# Designing a helical minibinder against a YdhG-like protein

The starting design was a 70-residue helical minibinder that laid its second helix across the strands and loops of a YdhG-like domain-containing protein from Actinomycetota.

Target: MTDPTDPTAHDVPDDVRAFLDAVEGPTRRRDAQTLLALMRRVTGLPPELHGTIVGFGRYRYEYASGRSGEAPAAAFAPRRANSVVYLMDGTGAHADDLARLGPHRTGTGCLYLTNLAQVDLVVLEKVVADAYAALTAGTYGLRAREGGAAG

Starting binder: GVKKVIEAVEEMIEKTKDESGLDALDMLLYDIQVLGLDEKEARKELKEIYEKYLKDDEELKKIYFKLMSQ

In silico complex, binder last:
Amino acid sequence: MTDPTDPTAHDVPDDVRAFLDAVEGPTRRRDAQTLLALMRRVTGLPPELHGTIVGFGRYRYEYASGRSGEAPAAAFAPRRANSVVYLMDGTGAHADDLARLGPHRTGTGCLYLTNLAQVDLVVLEKVVADAYAALTAGTYGLRAREGGAAG
Amino acid sequence: GVKKVIEAVEEMIEKTKDESGLDALDMLLYDIQVLGLDEKEARKELKEIYEKYLKDDEELKKIYFKLMSQ
Repeated sequence: MTDPTDPTAHDVPDDVRAFLDAVEGPTRRRDAQTLLALMRRVTGLPPELHGTIVGFGRYRYEYASGRSGEAPAAAFAPRRANSVVYLMDGTGAHADDLARLGPHRTGTGCLYLTNLAQVDLVVLEKVVADAYAALTAGTYGLRAREGGAAG
Repeated sequence: GVKKVIEAVEEMIEKTKDESGLDALDMLLYDIQVLGLDEKEARKELKEIYEKYLKDDEELKKIYFKLMSQ
């Protein structure tokens, strides 16, 4: 249901809105709306739903293996236990900012956040913006999961 | 096809207690849903994740073997 007081309601595709409305748990739903707004601000672009992942923008990648394509340059997923923020330039690239973020966990390309009320959203927005800029600067040859190897 | 792999991975993500396994499962789900990893490759990667991180979890073992019987 579109809410005219929601600043993001008019640019959110129906499938994204339905997905986010169905997210269980008030913390997860609130945090998903926070991430939606944050990533729209960073990218200037509407969200797109990729299964259970909400993505923004596009970057081009090429692997040494010959695999190439495009992927969202910013993305998040609301999971039961946490929100996942995808940092496809590698979480290690953001180590100094993540040290100032507040409670979190990292994998190679995933940032896990159990409650956005407990983290510094200015820092989080900077991390997402920096990752977005790095990924969209040109053809990106590195993926966090594959150790950053050129495609 | 790959839809059954997605469903199994999503259930594993919800249930796993292993943090390294969770990271690997989230990245696999991304590769399937965003990057279009095909079913054959997805099953191969899931087998590797399961054997490395998840095989001692009886609940995840049931999910894994149910999927692999399909």

Every structure and binding outcome described here was computed, and none was tested by experiment.

Midway along helix 2, binder residues M27, Y30 and V34 rested on a largely nonpolar surface that included target I53, P72, Y86 and M88. Nearby, binder L22, D23 and D26 gathered around target Y112. Arginines ringed the site, and the binder met them with acids: its E19, D26 and D31 formed salt bridges to target R105, R79 and the R143/R145 pair, respectively.

## Helix 2 and its neighbouring helices

The V34N variant was predicted to perform worse than the starting design. The binder's valine had nestled among target H50, I53, A71 and P72. Asparagine hydrogen-bonded to H50 but lost I53 and A71, suggesting that a polar bond was poor compensation for nonpolar contact here.

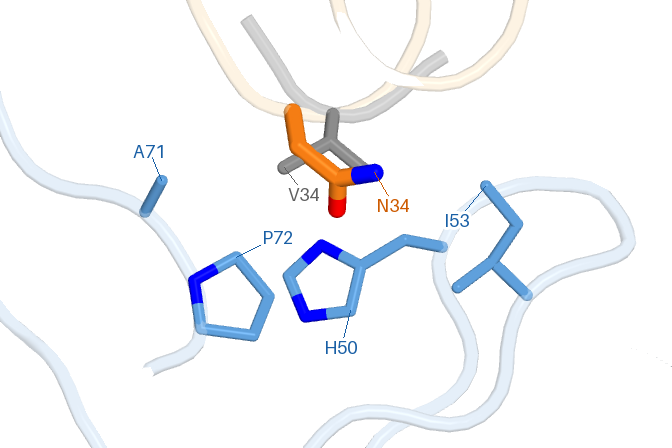
V34N beside target H50, I53, A71 and P72, with the old side chain gray, the new one orange and target residues blue. Each close-up shows one of several predicted models, with close polar atoms joined by dashes; the discussion ignores those that don't recur across predictions.

Engineered into the starting design, E14D+D18H tightened predicted binding, and both mutations were carried forward. On binder helix 1, E14 had leaned against target R80, whereas the shorter aspartate formed a salt bridge with it. Loop position 18 had no lasting target contact with either side chain. The bridge was a plausible cause, although neither mutation was tried alone.

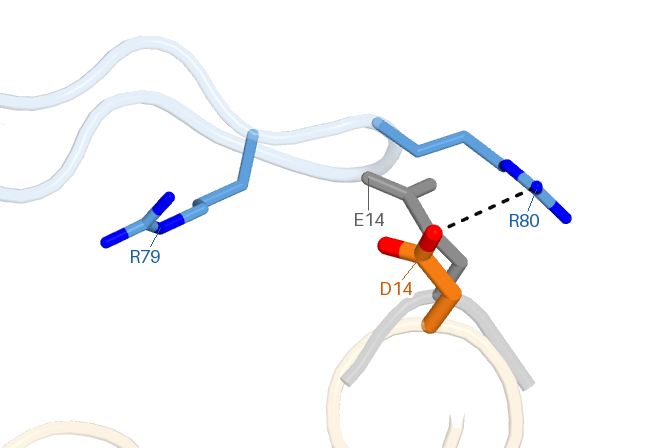
E14D with target R79 and R80.

Swapped into the best design so far, Y30F+E45K impaired modelled binding. Phenylalanine kept the tyrosine's contacts with target I53, Y86 and M88. On binder helix 3, E45 had by now no persistent partner, and lysine only grazed target G148 and A149. Either the missing hydroxyl or added positive charge near an arginine-rich site could have been responsible.

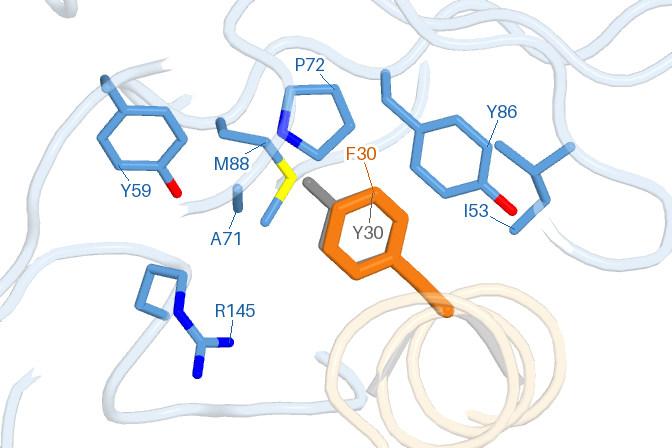
Y30F among target I53, Y86, M88 and their neighbours.

## The margins of the interface

The G36E+E48L variant was predicted to perform on par with the best design so far and was not kept. Binder G36, in the loop after helix 2, had brushed target R67, but glutamate found no stable partner. Position 48 on helix 3 engaged the target neither before nor after.

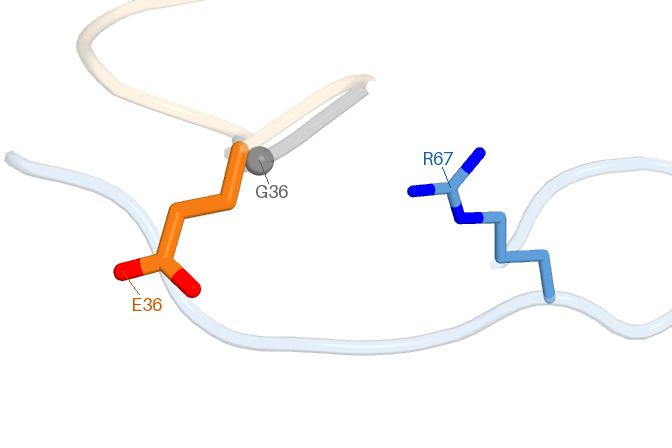
G36E near target R67.

The L22M+G36W mutations preserved computed binding and were also set aside. Methionine lay against target Y112 as leucine had, while tryptophan, like glycine, only skimmed R67. The extra bulk apparently found little to grip.

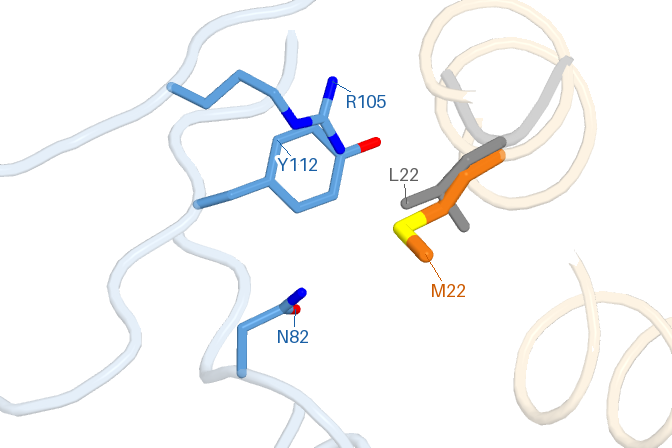
L22M with target N82, R105 and Y112.

The L29Q+E48I change impaired predicted binding. On binder helix 2, L29 had lightly touched target T52 and R79, and glutamine gained a hydrogen bond to R79. Position 48 remained out of contact. These contacts did not explain the decline.

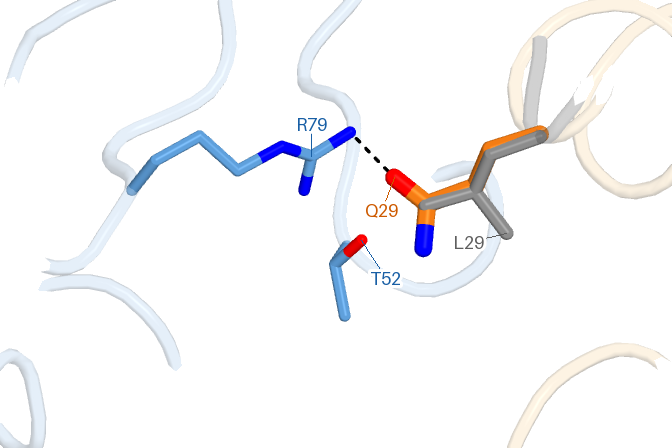
L29Q with target T52 and R79.

## The nonpolar centre and its charged rim

The E10A+Y30L variant was expected to perform worse than the best design so far. Alanine gave up a faint contact between binder helix 1 and target T52. Leucine still reached target I53, Y86 and M88, and binder L22 and D23 gained hydrogen bonds around target Y112. A smaller side chain may have filled the centre less well, but its effect could not be separated from that of E10A.

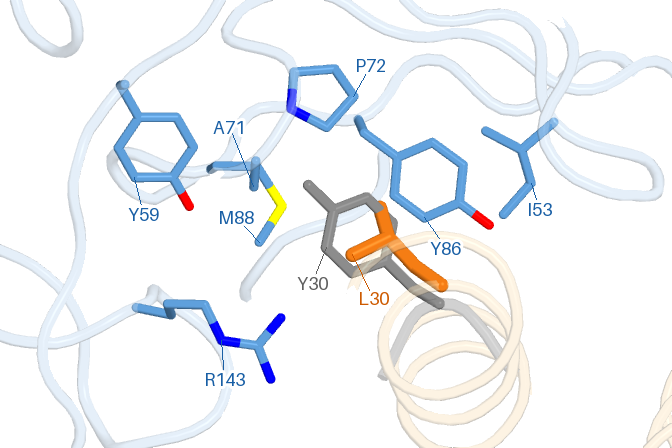
Y30L among target I53, Y86, M88 and their neighbours.

Introduced alone, Y30E greatly loosened predicted binding. Glutamate retained target I53 and Y86 and formed a salt bridge with R143, but lost M88. Placing a charge on this nonpolar surface probably cost more in shed water and lost packing than the bridge returned.

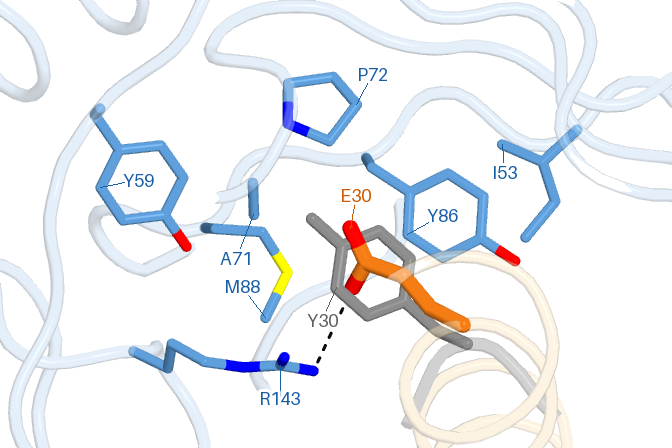
Y30E with target I53, Y86, M88 and R143.

The D31G+L35G change did not appreciably alter modelled binding and was not adopted. Binder D31 lost its salt bridge to target R145. Position 35 lost its packing against target Y61 and its backbone hydrogen bond to R67, leaving only glancing contacts. Binder Q33 gained contact with target I53. Neither original side chain appeared essential.

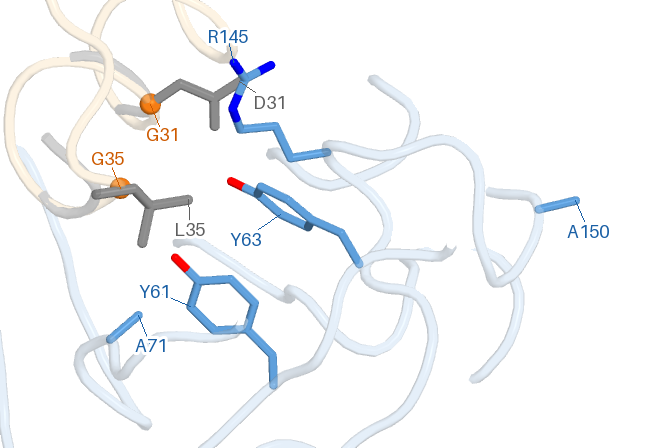
D31G+L35G with target Y61, Y63 and R145.

The E19R+L29K variant was predicted to perform far worse than the best design so far. Binder E19 had lain against target R105, and arginine put a like charge beside it. Lysine at 29 hydrogen-bonded to target T52 but also pressed against R79. Repulsion was the likely explanation, though each site's share was unknown.

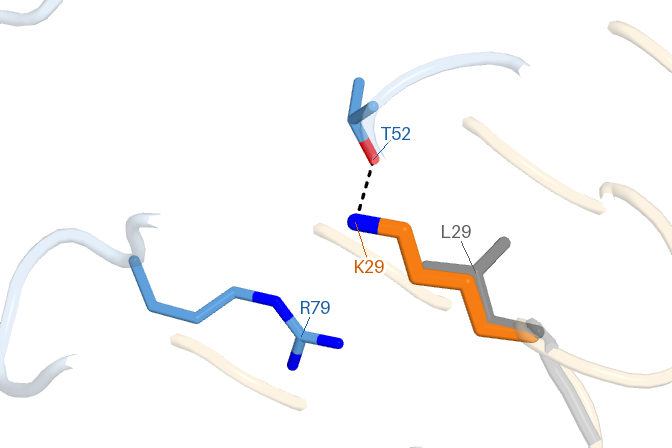
L29K with target T52 and R79.

The L35F+G36E mutations loosened computed binding. At the end of binder helix 2, phenylalanine kept target Y61 and added A71, but the backbone hydrogen bond to R67 disappeared. Glutamate at 36 again found no partner. Since G36E and the loss of that bond had both occurred in neutral variants, suspicion fell on the bulky ring, without proof.

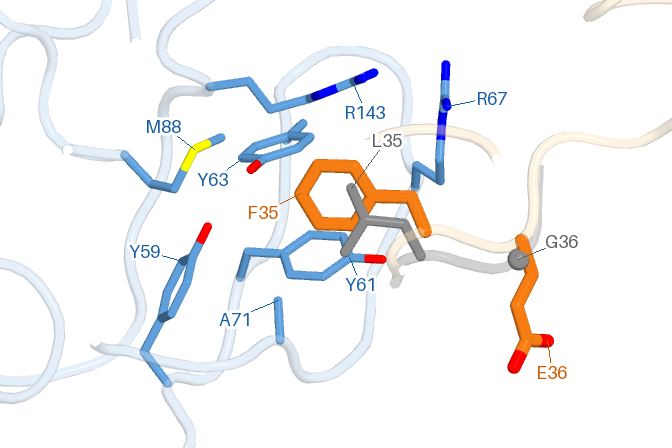
L35F+G36E with target Y61, R67 and A71.

## Around target R105 and Y112

Swapped into the best design so far, E19W+E45Y left predicted binding about the same and was not retained. Where binder E19 had contacted target R105, tryptophan also reached Y112. Tyrosine at the previously unengaged position 45 only grazed target R145.

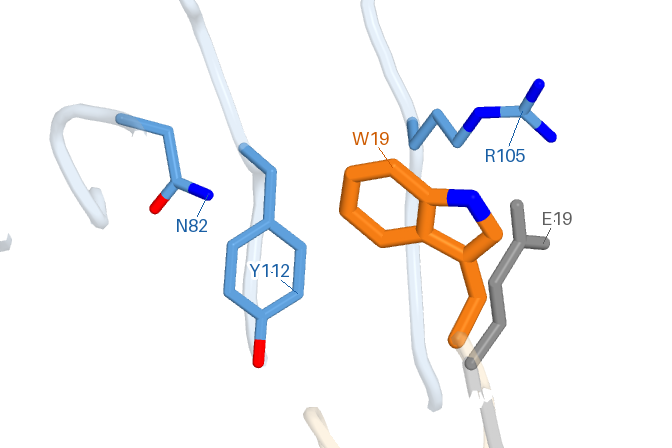
E19W with target N82, R105 and Y112.

The E19L variant was predicted to perform better than the best design so far and replaced it. Leucine lay against both target R105 and Y112. The backbones of binder L22 and D23 gained hydrogen bonds to Y112, and D23 gained one to the backbone of target C110. Tryptophan had reached the same two residues without these bonds, suggesting that compact leucine let the helix seat more snugly.

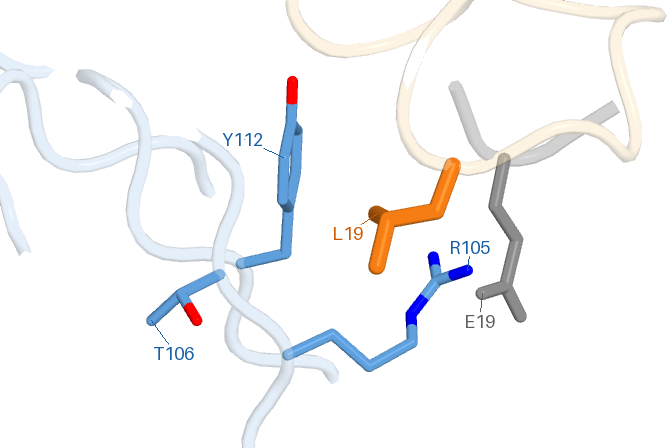
E19L with target R105, T106 and Y112.

Engineered into this new design, L19P loosened modelled binding. Proline lost target Y112 and scarcely reached R105, and the hydrogen bonds that had arrived with leucine vanished. Its ring offered less reach and may also have distorted the start of helix 2.

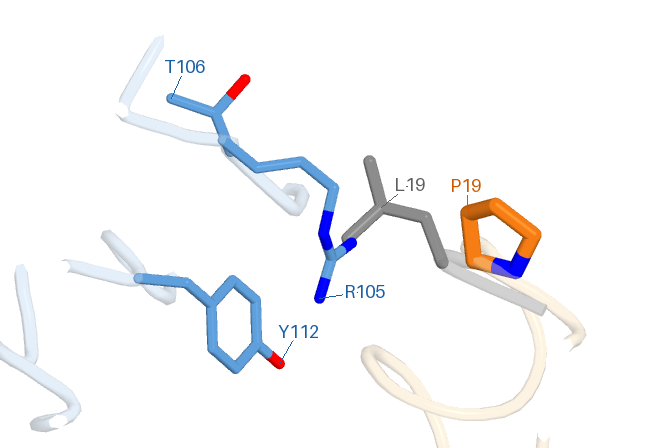
L19P with target R105, T106 and Y112.

## Target R79 and the loop-facing edge

The E10S+D26I change boosted predicted binding, and both mutations were carried forward. Binder D26 had formed a salt bridge to target R79 and hydrogen bonds to Y86 and Y112. Isoleucine traded these for packing against R79, V84, Y86 and Y112, which plausibly suited the valine and aromatic rings better.

On binder helix 1, position 10 exchanged its faint contact with target T52 for a backbone hydrogen bond to R79. Binder I13 also met R79, and D14 took over the salt bridge to it. Some hydrogen bonds from binder L22 and D23 were lost. Neither mutation could be credited alone.

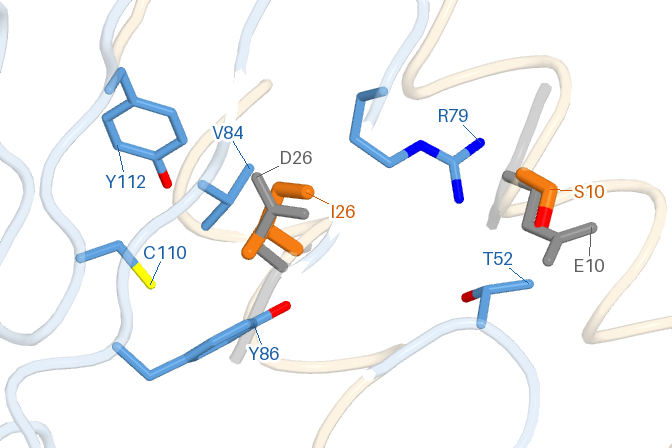
E10S+D26I with target T52, R79, V84, Y86 and Y112.

The L37E variant was predicted to perform far worse than the best design so far and was rejected. Binder L37, in the loop after helix 2, had only brushed target R67. The variant could not be placed reliably on the target, so its contacts were unknown. The leucine may have supported the binder's own fold.

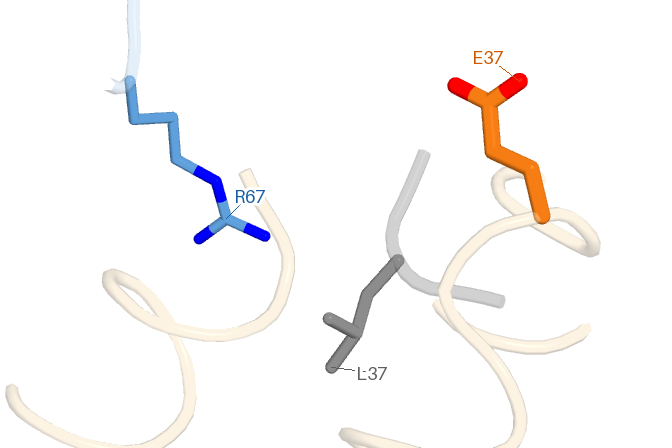
L37E near target R67, with the variant overlaid on the earlier design's pose.

## What the target wants from a binder

The best design overall carried E10S+E14D+D18H+E19L+D26I. It was predicted to bind far better than the starting design, with a confidently modelled interface.

Final binder: GVKKVIEAVSEMIDKTKHLSGLDALIMLLYDIQVLGLDEKEARKELKEIYEKYLKDDEELKKIYFKLMSQ

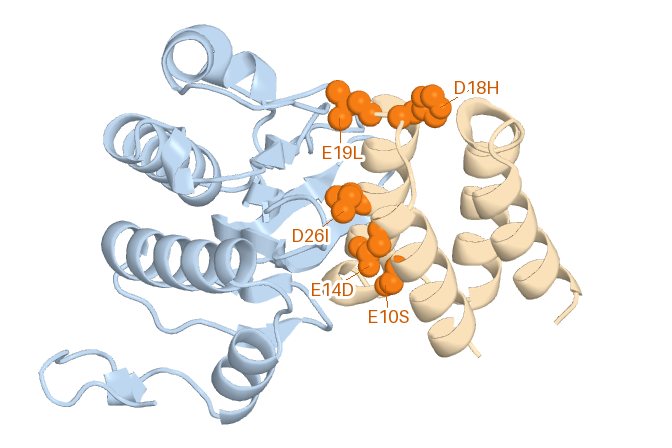
The final complex, with the target pale blue, the binder pale orange and side chains that differ from the start shown as orange spheres.

The predictions favored a nonpolar stripe along binder helix 2: leucine at 19 against target R105 and Y112, isoleucine at 26 against V84 and the neighbouring tyrosines, tyrosine at 30 over I53, Y86 and M88, and valine at 34 beside H50 and P72. Binder L22 and M27 extended this stripe, while D23 and Q33 supplied hydrogen bonds to target T108, Y112 and T52. Of these four, only L22 was varied, and methionine was tolerated.

Acidic side chains suited parts of the rim, notably binder D14 beside target R79 and R80, although D31 appeared dispensable. The predictions disfavored positive charges facing the target's arginines, glutamate at binder position 30, asparagine at 34, proline at 19 and glutamate at 37. A new hydrogen bond or salt bridge generally did not make up for lost nonpolar contact at the centre.